Researcher: A phenylalanine stands out among the acidic side chains of this site, on a type II toxin-antitoxin system RelE/ParE family toxin from Streptosporangiaceae.

The target sequence is MAFTIILGSKIAEEQVDSLTDSEFAALMEVYETLRLVPENGEKLKREAPDGSAIRMITHRGIEVIYHIVGHAVEVVIIRVNRFPT

The starting minibinder, 92 residues long, is SEDKILERARERLSIIEKGLISEIEKAKKTGSLSPKRISILESLLSVYSSLKSELESLKDSEEEKEEFIELLERFAKTSPMGGLFYNALIKN

Structure prediction before any mutation:
């Protein structure tokens, strides 16, 4: 089963647009994990409005904050932040 | 188990390859990504397609299964992408 990835806000869209090429490549690598096993991300102590856990993956200098909408088989990306190495 | 890992890899590489092909085609039709960003997706597709080809070339022998597992472990040690992929295989 493969999850559909959705950019969940205009802020997330703008963050993705502003990534360097290297950071975009890192994001696309994270996308493959999110499509297959989004539950592998670290649960944070916050919840999305629908009660699902907010999760995080860090990878190659970026931090991807998201939550899972299980009934729709969707991953909703909330933020894509730069993470200083 | 090795058989479980290989079965997951087979399924997941197929899903990844189909997904990347679909995203690349969509981006080309809609112009939603720059040529450079499309090139990045094509590079990812190439890596996963190559890995899938290696898996599909295996004979049904324990020696070749072990060789492919070693390839995955080497992929995980030599690249951050390989680490994400391999860790997903062993976790369920």
């Amino acid at each position: 089963m493969a999850f559909t990835i959705i950019l969940g806000s205009k802020i997330a869209e703008e963050q993705v647009d502003s990534l360097t090429d290297s950071e975009f490549a890192a994001l696309m690598e994270v996308y493959e994990t999110l499509r297959l096993v989004p539950e592998n991300g670290e649960k944070l102590k916050r919840e999305a409005p629908d009660g699902s856990a907010i999760r995080m993956i860090t990878h190659r200098g970026i931090e991807v904050i998201y939550h899972i909408v299980g009934h729709a088989v969707e991953v909703v990306i909330i933020r894509v932040n730069r993470f200083p190495t | 188990s090795e058989d479980k890992i290989l079965e997951r890899a087979r399924e997941r590489l197929s899903i990844i390859e189909k997904g990347l092909i679909s995203e690349i085609e969509k981006a080309k039709k809609t112009g939603s990504l720059s040529p450079k960003r499309i090139s990045i997706l094509e590079s990812l597709l190439s890596v996963y397609s190559s890995l899938k080809s290696e898996l599909e070339s295996l004979k049904d022998s324990e020696e070749e299964k072990e060789e492919f597992i070693e390839l995955l472990e080497r992929f995980a040690k030599t690249s951050p992408m390989g680490g994400l992929f391999y860790n997903a295989l062993i976790k369920n």

How is each variant judged?

Modeller: It is compared with the reference, the best design so far. All structures and outcomes are computed, and none has been confirmed by experiment. At the start, binder helix 1 lies against target E32 and L36, helix 2 covers that phenylalanine, F24, and nearby M28, and helix 4 reaches target E29, H59 and R60.

Researcher: What does M81H do in binder helix 4?

Modeller: It is predicted to improve binding. Methionine only rests against target E29, whereas histidine keeps that contact and hydrogen bonds to E29 and E32. A polar ring probably suits this acidic patch better. This variant becomes the reference.

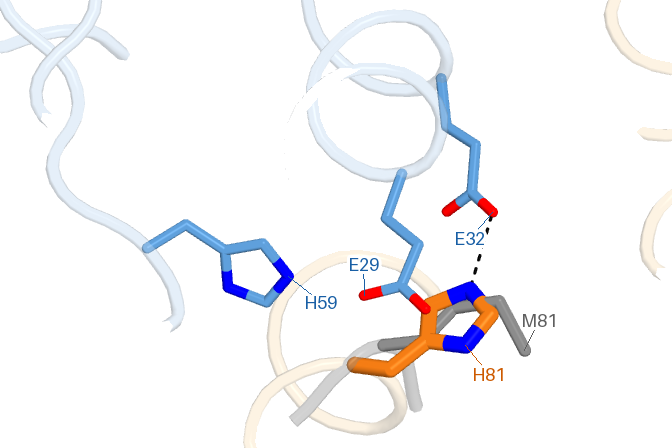
M81H beside target E29, E32 and H59, with the old side chain gray, the new one orange and target residues blue. Dashes in these pictures mark polar contacts in a single prediction; the discussion ignores those that don't recur across predictions.

Researcher: And L41F, in helix 2?

Modeller: The variant underperforms in silico, so leucine stays. Either side chain touches target F24 and M28. The ring finds no new partner and may fit the space less comfortably.

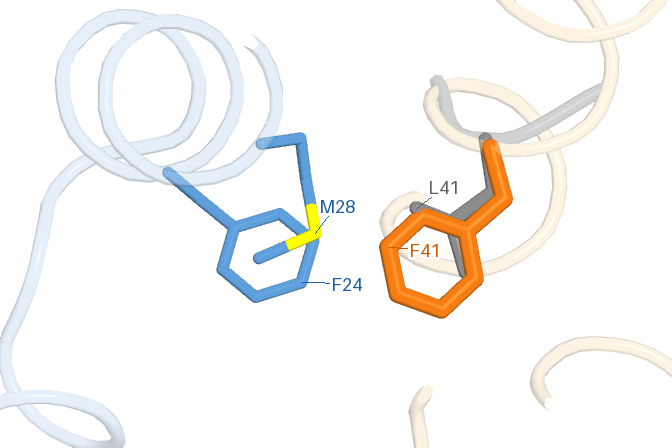
L41F with target F24 and M28.

Researcher: What about L33H, in the loop before helix 2?

Modeller: The modelled interaction gets much weaker. Histidine still meets target F24, as leucine does, so the cause may be chemical: a polar ring makes a poorer cover for a hydrophobic surface.

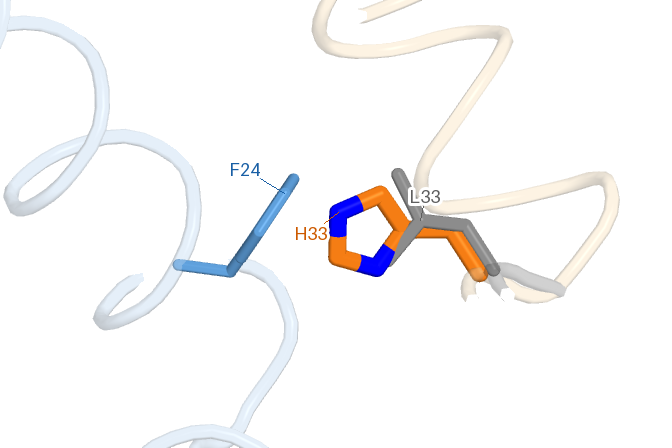
L33H next to target F24.

Researcher: How does A88H fare in helix 4?

Modeller: It is predicted to impair binding severely. Alanine just grazes target E32, T33, L36 and V37. Histidine presses against T33 and V37 and hydrogen bonds to T33 and N40, but binder H81 loses its bond to target E32, and binder L84 leaves target V30. The added bulk may shift the helix.

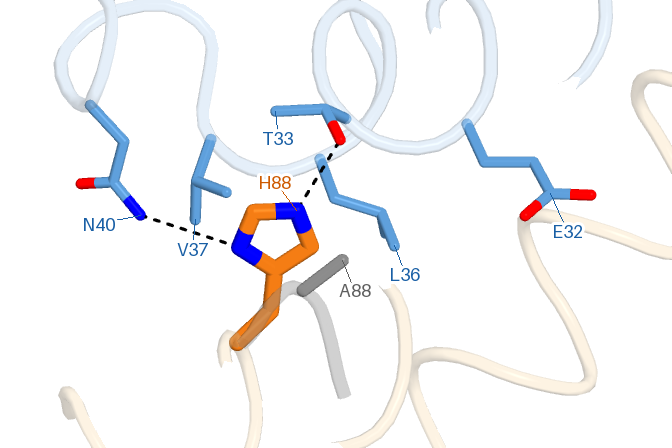
A88H among target E32, T33, L36, V37 and N40.

Researcher: And its neighbour, L89M?

Modeller: Predicted binding is about the same. Methionine makes fuller contact with target L36 than leucine does, without evident benefit, and is not kept.

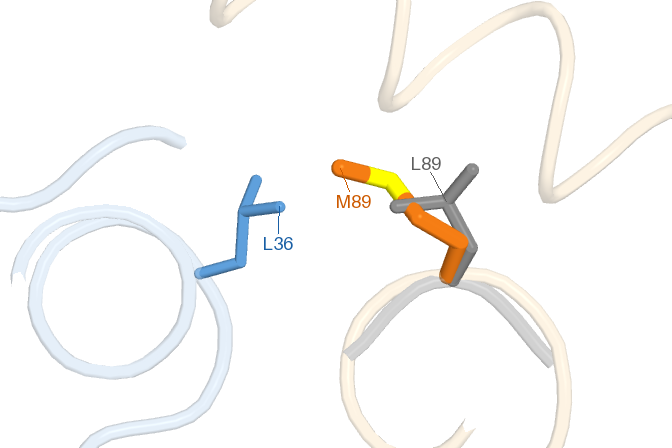
L89M near target L36.

Researcher: What happens with R12A, in helix 1?

Modeller: It outperforms the reference in silico and is carried forward. Alanine touches target L36 as arginine did, so a long, charged side chain seems unnecessary beside that leucine. Elsewhere, binder L84 gains contact with target T33, and binder R37 loses its bond to the backbone of target D17. These shifts don't clearly explain the gain.

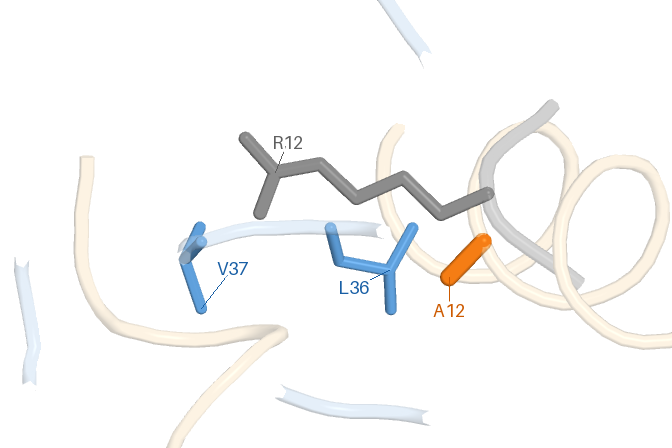
R12A with target L36 and V37.

Researcher: What comes of L44Y, in helix 2?

Modeller: The modelled interaction becomes far weaker, and the reference stands. Leucine contacts target M28, while tyrosine also reaches A25 and hydrogen bonds to E29. Binder R37 gains a salt bridge to target D21, but binder H81 loses its bond to E29 and binder L84 loses target V30. In this setting, tyrosine may compete with H81 and disturb helix 4.

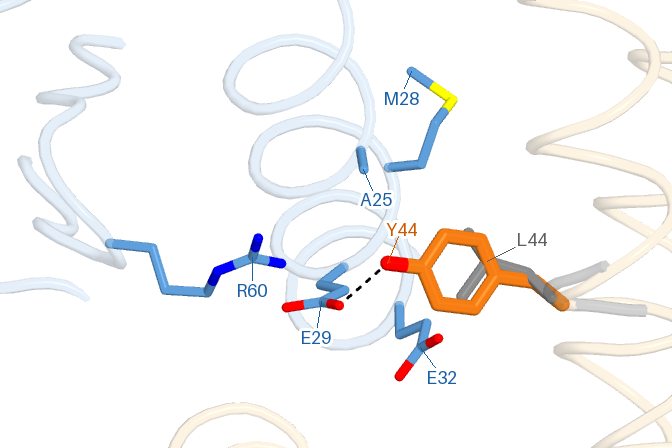
L44Y amid target A25, M28, E29, E32 and R60.

Researcher: And K4E, early in helix 1?

Modeller: This mutation is predicted to impair binding. Neither residue has a lasting contact with the target, though binder H81 loses its bond to target E29. Extra negative charge may be unfavourable against an acidic site, but no direct contact explains the result.

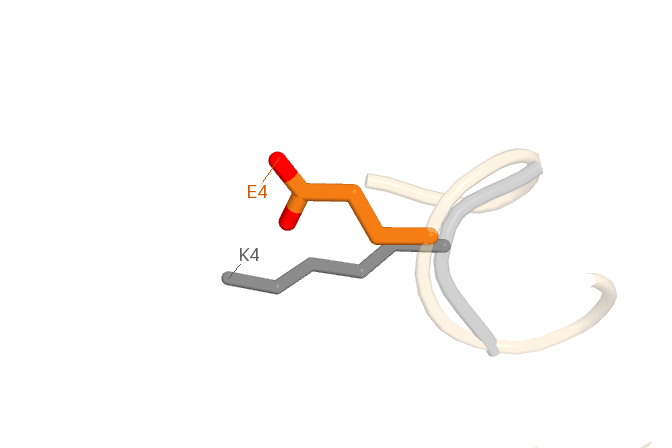
K4E, with no target residue close enough to be drawn.

Researcher: Suppose G19A, L20Y and E23M in helix 1 come together with L44Y.

Modeller: The modelled interaction gets stronger, and all four enter the reference. A19 settles against target R35, which glycine only brushed. Y20 lies against target E32 and hydrogen bonds to it, where leucine had no stable contact. M23 trades glutamate's salt bridge with R35 for nonpolar contact with target M28. Y44 again reaches target A25, M28 and E29, and the salt bridge from binder R37 to target D21 forms again. No single mutation can take the credit here, but a change that is costly alone can evidently belong to a favourable combination.

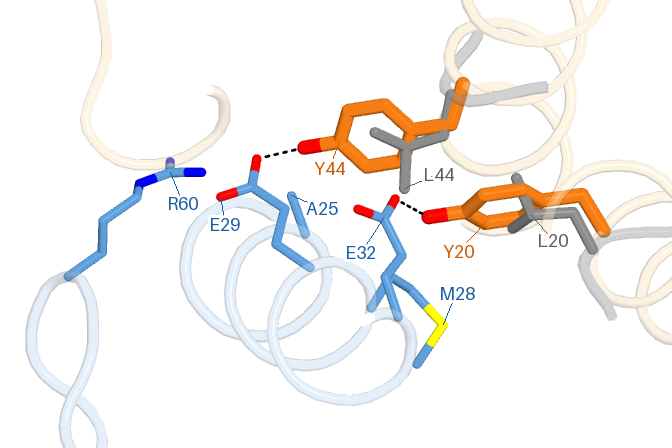
L44Y and L20Y with target A25, M28, E29, E32 and R60.

Researcher: What if Y20L puts that leucine back?

Modeller: The reversal underperforms in silico. Position 20 loses its hold on target E32, and binder R37 loses its salt bridge. New contacts from binder M23 to target Y31 and from binder Y44 to the backbone of target A25 don't compensate. Y20 therefore contributes, probably by reaching E32 with its hydroxyl, and it stays.

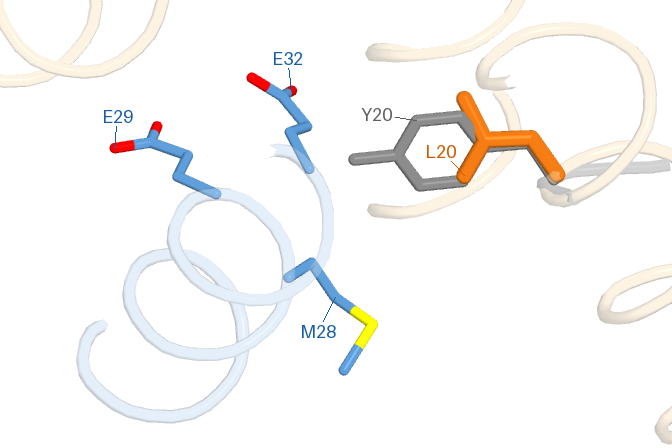
Y20L beside target M28, E29 and E32.

Researcher: How about E11P, in helix 1?

Modeller: The modelled interaction is essentially unchanged. Glutamate hydrogen bonds to the backbone of target M1, while proline has no consistent partner. Binder R37 also loses its bond to target V16, and binder I40 its contact with F24. These losses seem tolerable, but the reference keeps E11.

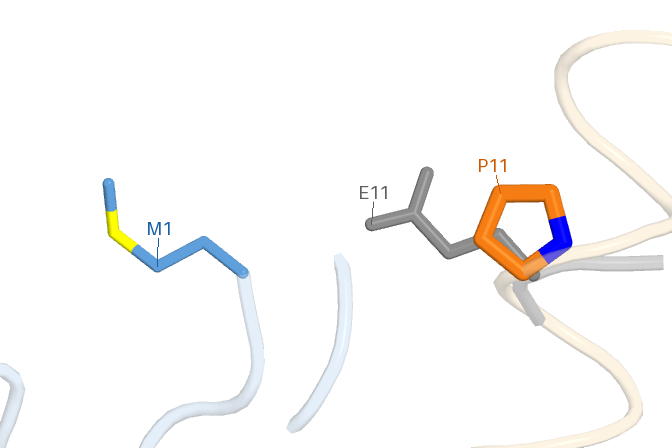
E11P near target M1.

Researcher: And I16Y, further along that helix?

Modeller: It performs on a par with the reference in silico and is not adopted. Tyrosine retains isoleucine's contacts with target E32 and L36 and adds a bond to the E32 backbone. Binder A12 and I15 come away from L36, however, so gains and losses may cancel.

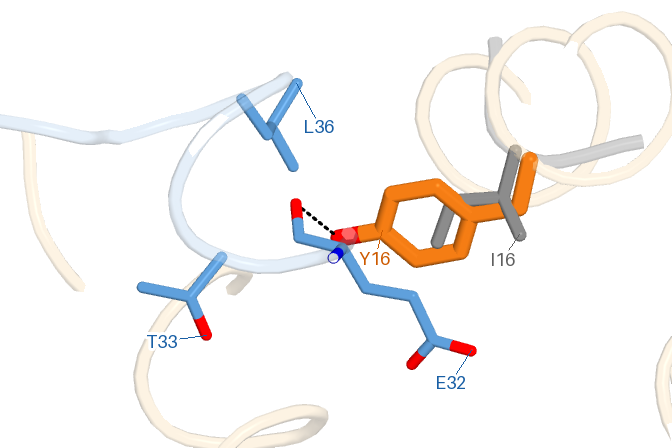
I16Y with target E32, T33 and L36.

Researcher: What does A19D do, a turn later?

Modeller: It is predicted to impair binding, even though aspartate keeps alanine's contact with target R35 and adds a salt bridge. That pairing may not repay the cost of stripping water from a carboxylate near an acidic surface.

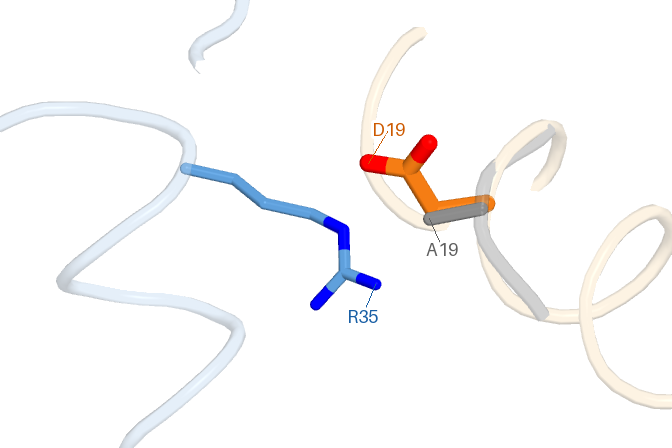
A19D facing target R35.

Researcher: Back in the loop, what about L33W?

Modeller: Predicted binding holds steady, and leucine remains. Tryptophan covers target F24 as leucine does. Given the histidine result, hydrophobic character seems to matter more here than exact size.

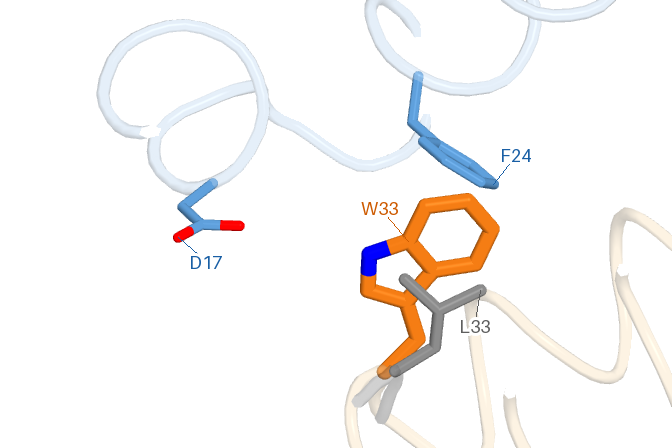
L33W beside target D17 and F24.

Researcher: And E11W, in helix 1?

Modeller: There is no appreciable change in silico. Tryptophan exchanges the bond to the backbone of target M1 for contact with L36. With glutamate, proline and tryptophan faring alike, this position looks permissive.

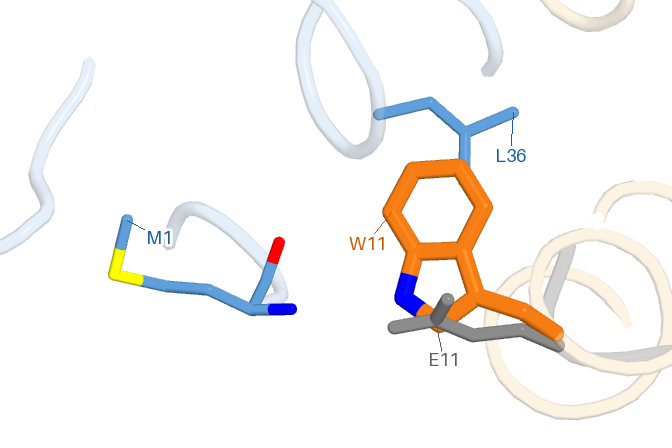
E11W with target M1 and L36.

Researcher: What happens when M23E restores the original glutamate?

Modeller: The modelled interaction stays about as strong. Methionine's contact with target M28 disappears, and glutamate only skims R35. M23 stays in the reference, but it probably contributes little to the earlier combined gain.

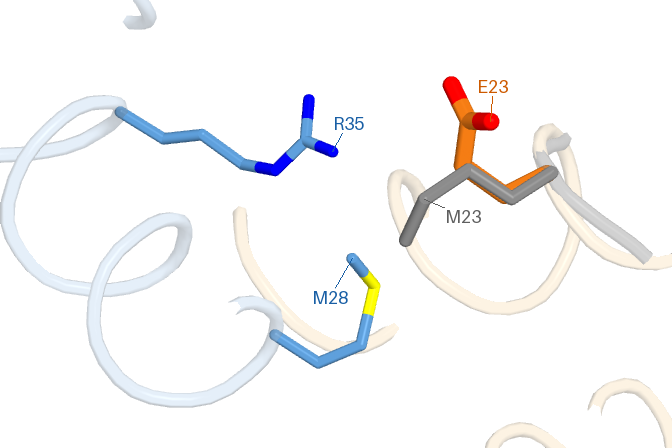
M23E near target M28 and R35.

Researcher: How do L84V, N87H, A88H and K91D fare together in helix 4?

Modeller: The variant underperforms in silico. Leucine at 84 touches target V30, T33 and H59, but the shorter valine keeps only T33. H87 and D91 give up contacts with target N40, faint for asparagine and firmer for lysine. H88 leans on target L36 and V37, which alanine hardly reached. Binder H81 also loses target E32, and binder P80 loses target R60. The helix seems less well seated, though no one mutation can be blamed.

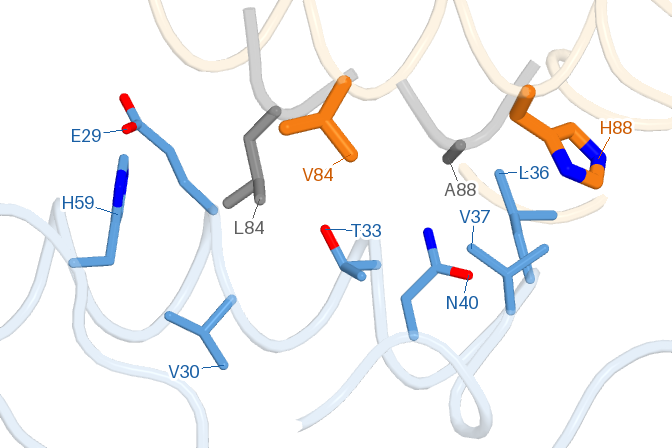
L84V and A88H with target E29, V30, T33, L36, V37, N40 and H59.

Researcher: What about K36D, in helix 2?

Modeller: Predicted binding hardly changes, and lysine is retained. Lysine rests against target D21, and aspartate puts a like charge beside it. Surrounding water may soften the repulsion.

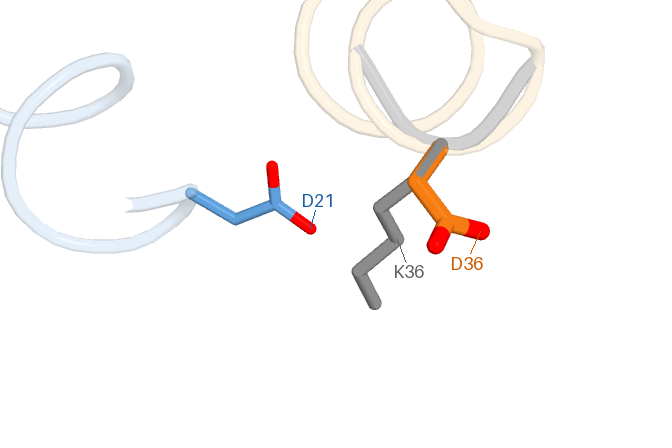
K36D next to target D21.

Researcher: And R37M, beside it?

Modeller: It is predicted to impair binding drastically. Arginine hydrogen bonds to the backbone of target V16 and L19, forms a salt bridge with D21 and lies against F24. Methionine lacks the charge and hydrogen bond donors for those polar contacts. The variant cannot be placed reliably on the target, so its contacts are unknown, but the result suggests that arginine is an anchor.

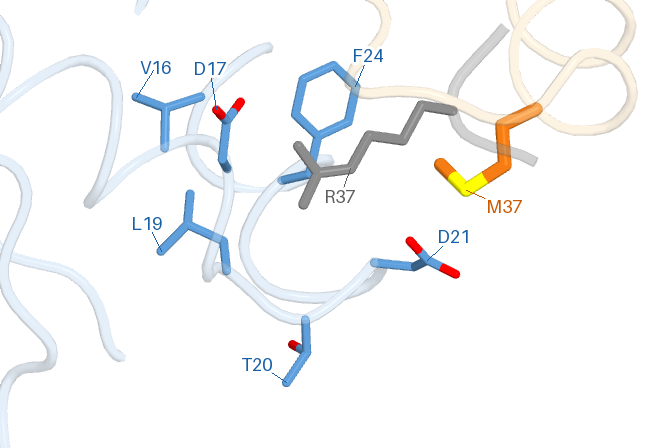
R37M laid onto the earlier design's pose, with target V16, D17, L19, T20, D21 and F24.

Researcher: Which design comes out best overall?

Modeller: The one carrying R12A, G19A, L20Y, E23M, L44Y and M81H. It far outperforms the starting design in silico, and its interface is predicted with confidence.

Its sequence is SEDKILERAREALSIIEKAYISMIEKAKKTGSLSPKRISILESYLSVYSSLKSELESLKDSEEEKEEFIELLERFAKTSPHGGLFYNALIKN

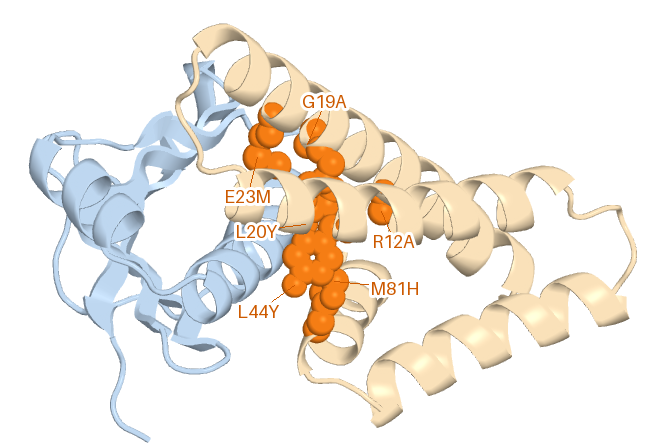
The final complex, with the target pale blue, the binder pale orange and side chains that differ from the start as orange spheres.

Researcher: So what does this target want from a binder?

Modeller: The predictions favor arginine at binder position 37, where it reaches the target backbone at V16 and L19 and the charge of D21. Around target F24 and M28 they favor hydrophobic side chains: leucine or tryptophan at binder 33, and leucine over phenylalanine at 41.

The acidic pair E29 and E32 appears to want hydrogen bond donors, with direct support for binder H81 and Y20. Binder Y44 joins that network, but is part of an improvement only alongside the mutations at 19, 20 and 23. Alanine suits binder positions 12, 19 and 88, facing the target's stretch from T33 to V37. Binder L84 spans target V30, T33 and H59, though its contribution is never isolated. Binder positions 11, 16, 23, 36 and 89 tolerate the substitutions tried.

The predictions disfavor losing binder R37, placing histidine at 33 or 88, and adding acidic residues at 4 or 19. They also caution against valuing a new hydrogen bond or salt bridge in isolation, especially when the same mutation loosens the hold of binder H81 on the target's acidic pair.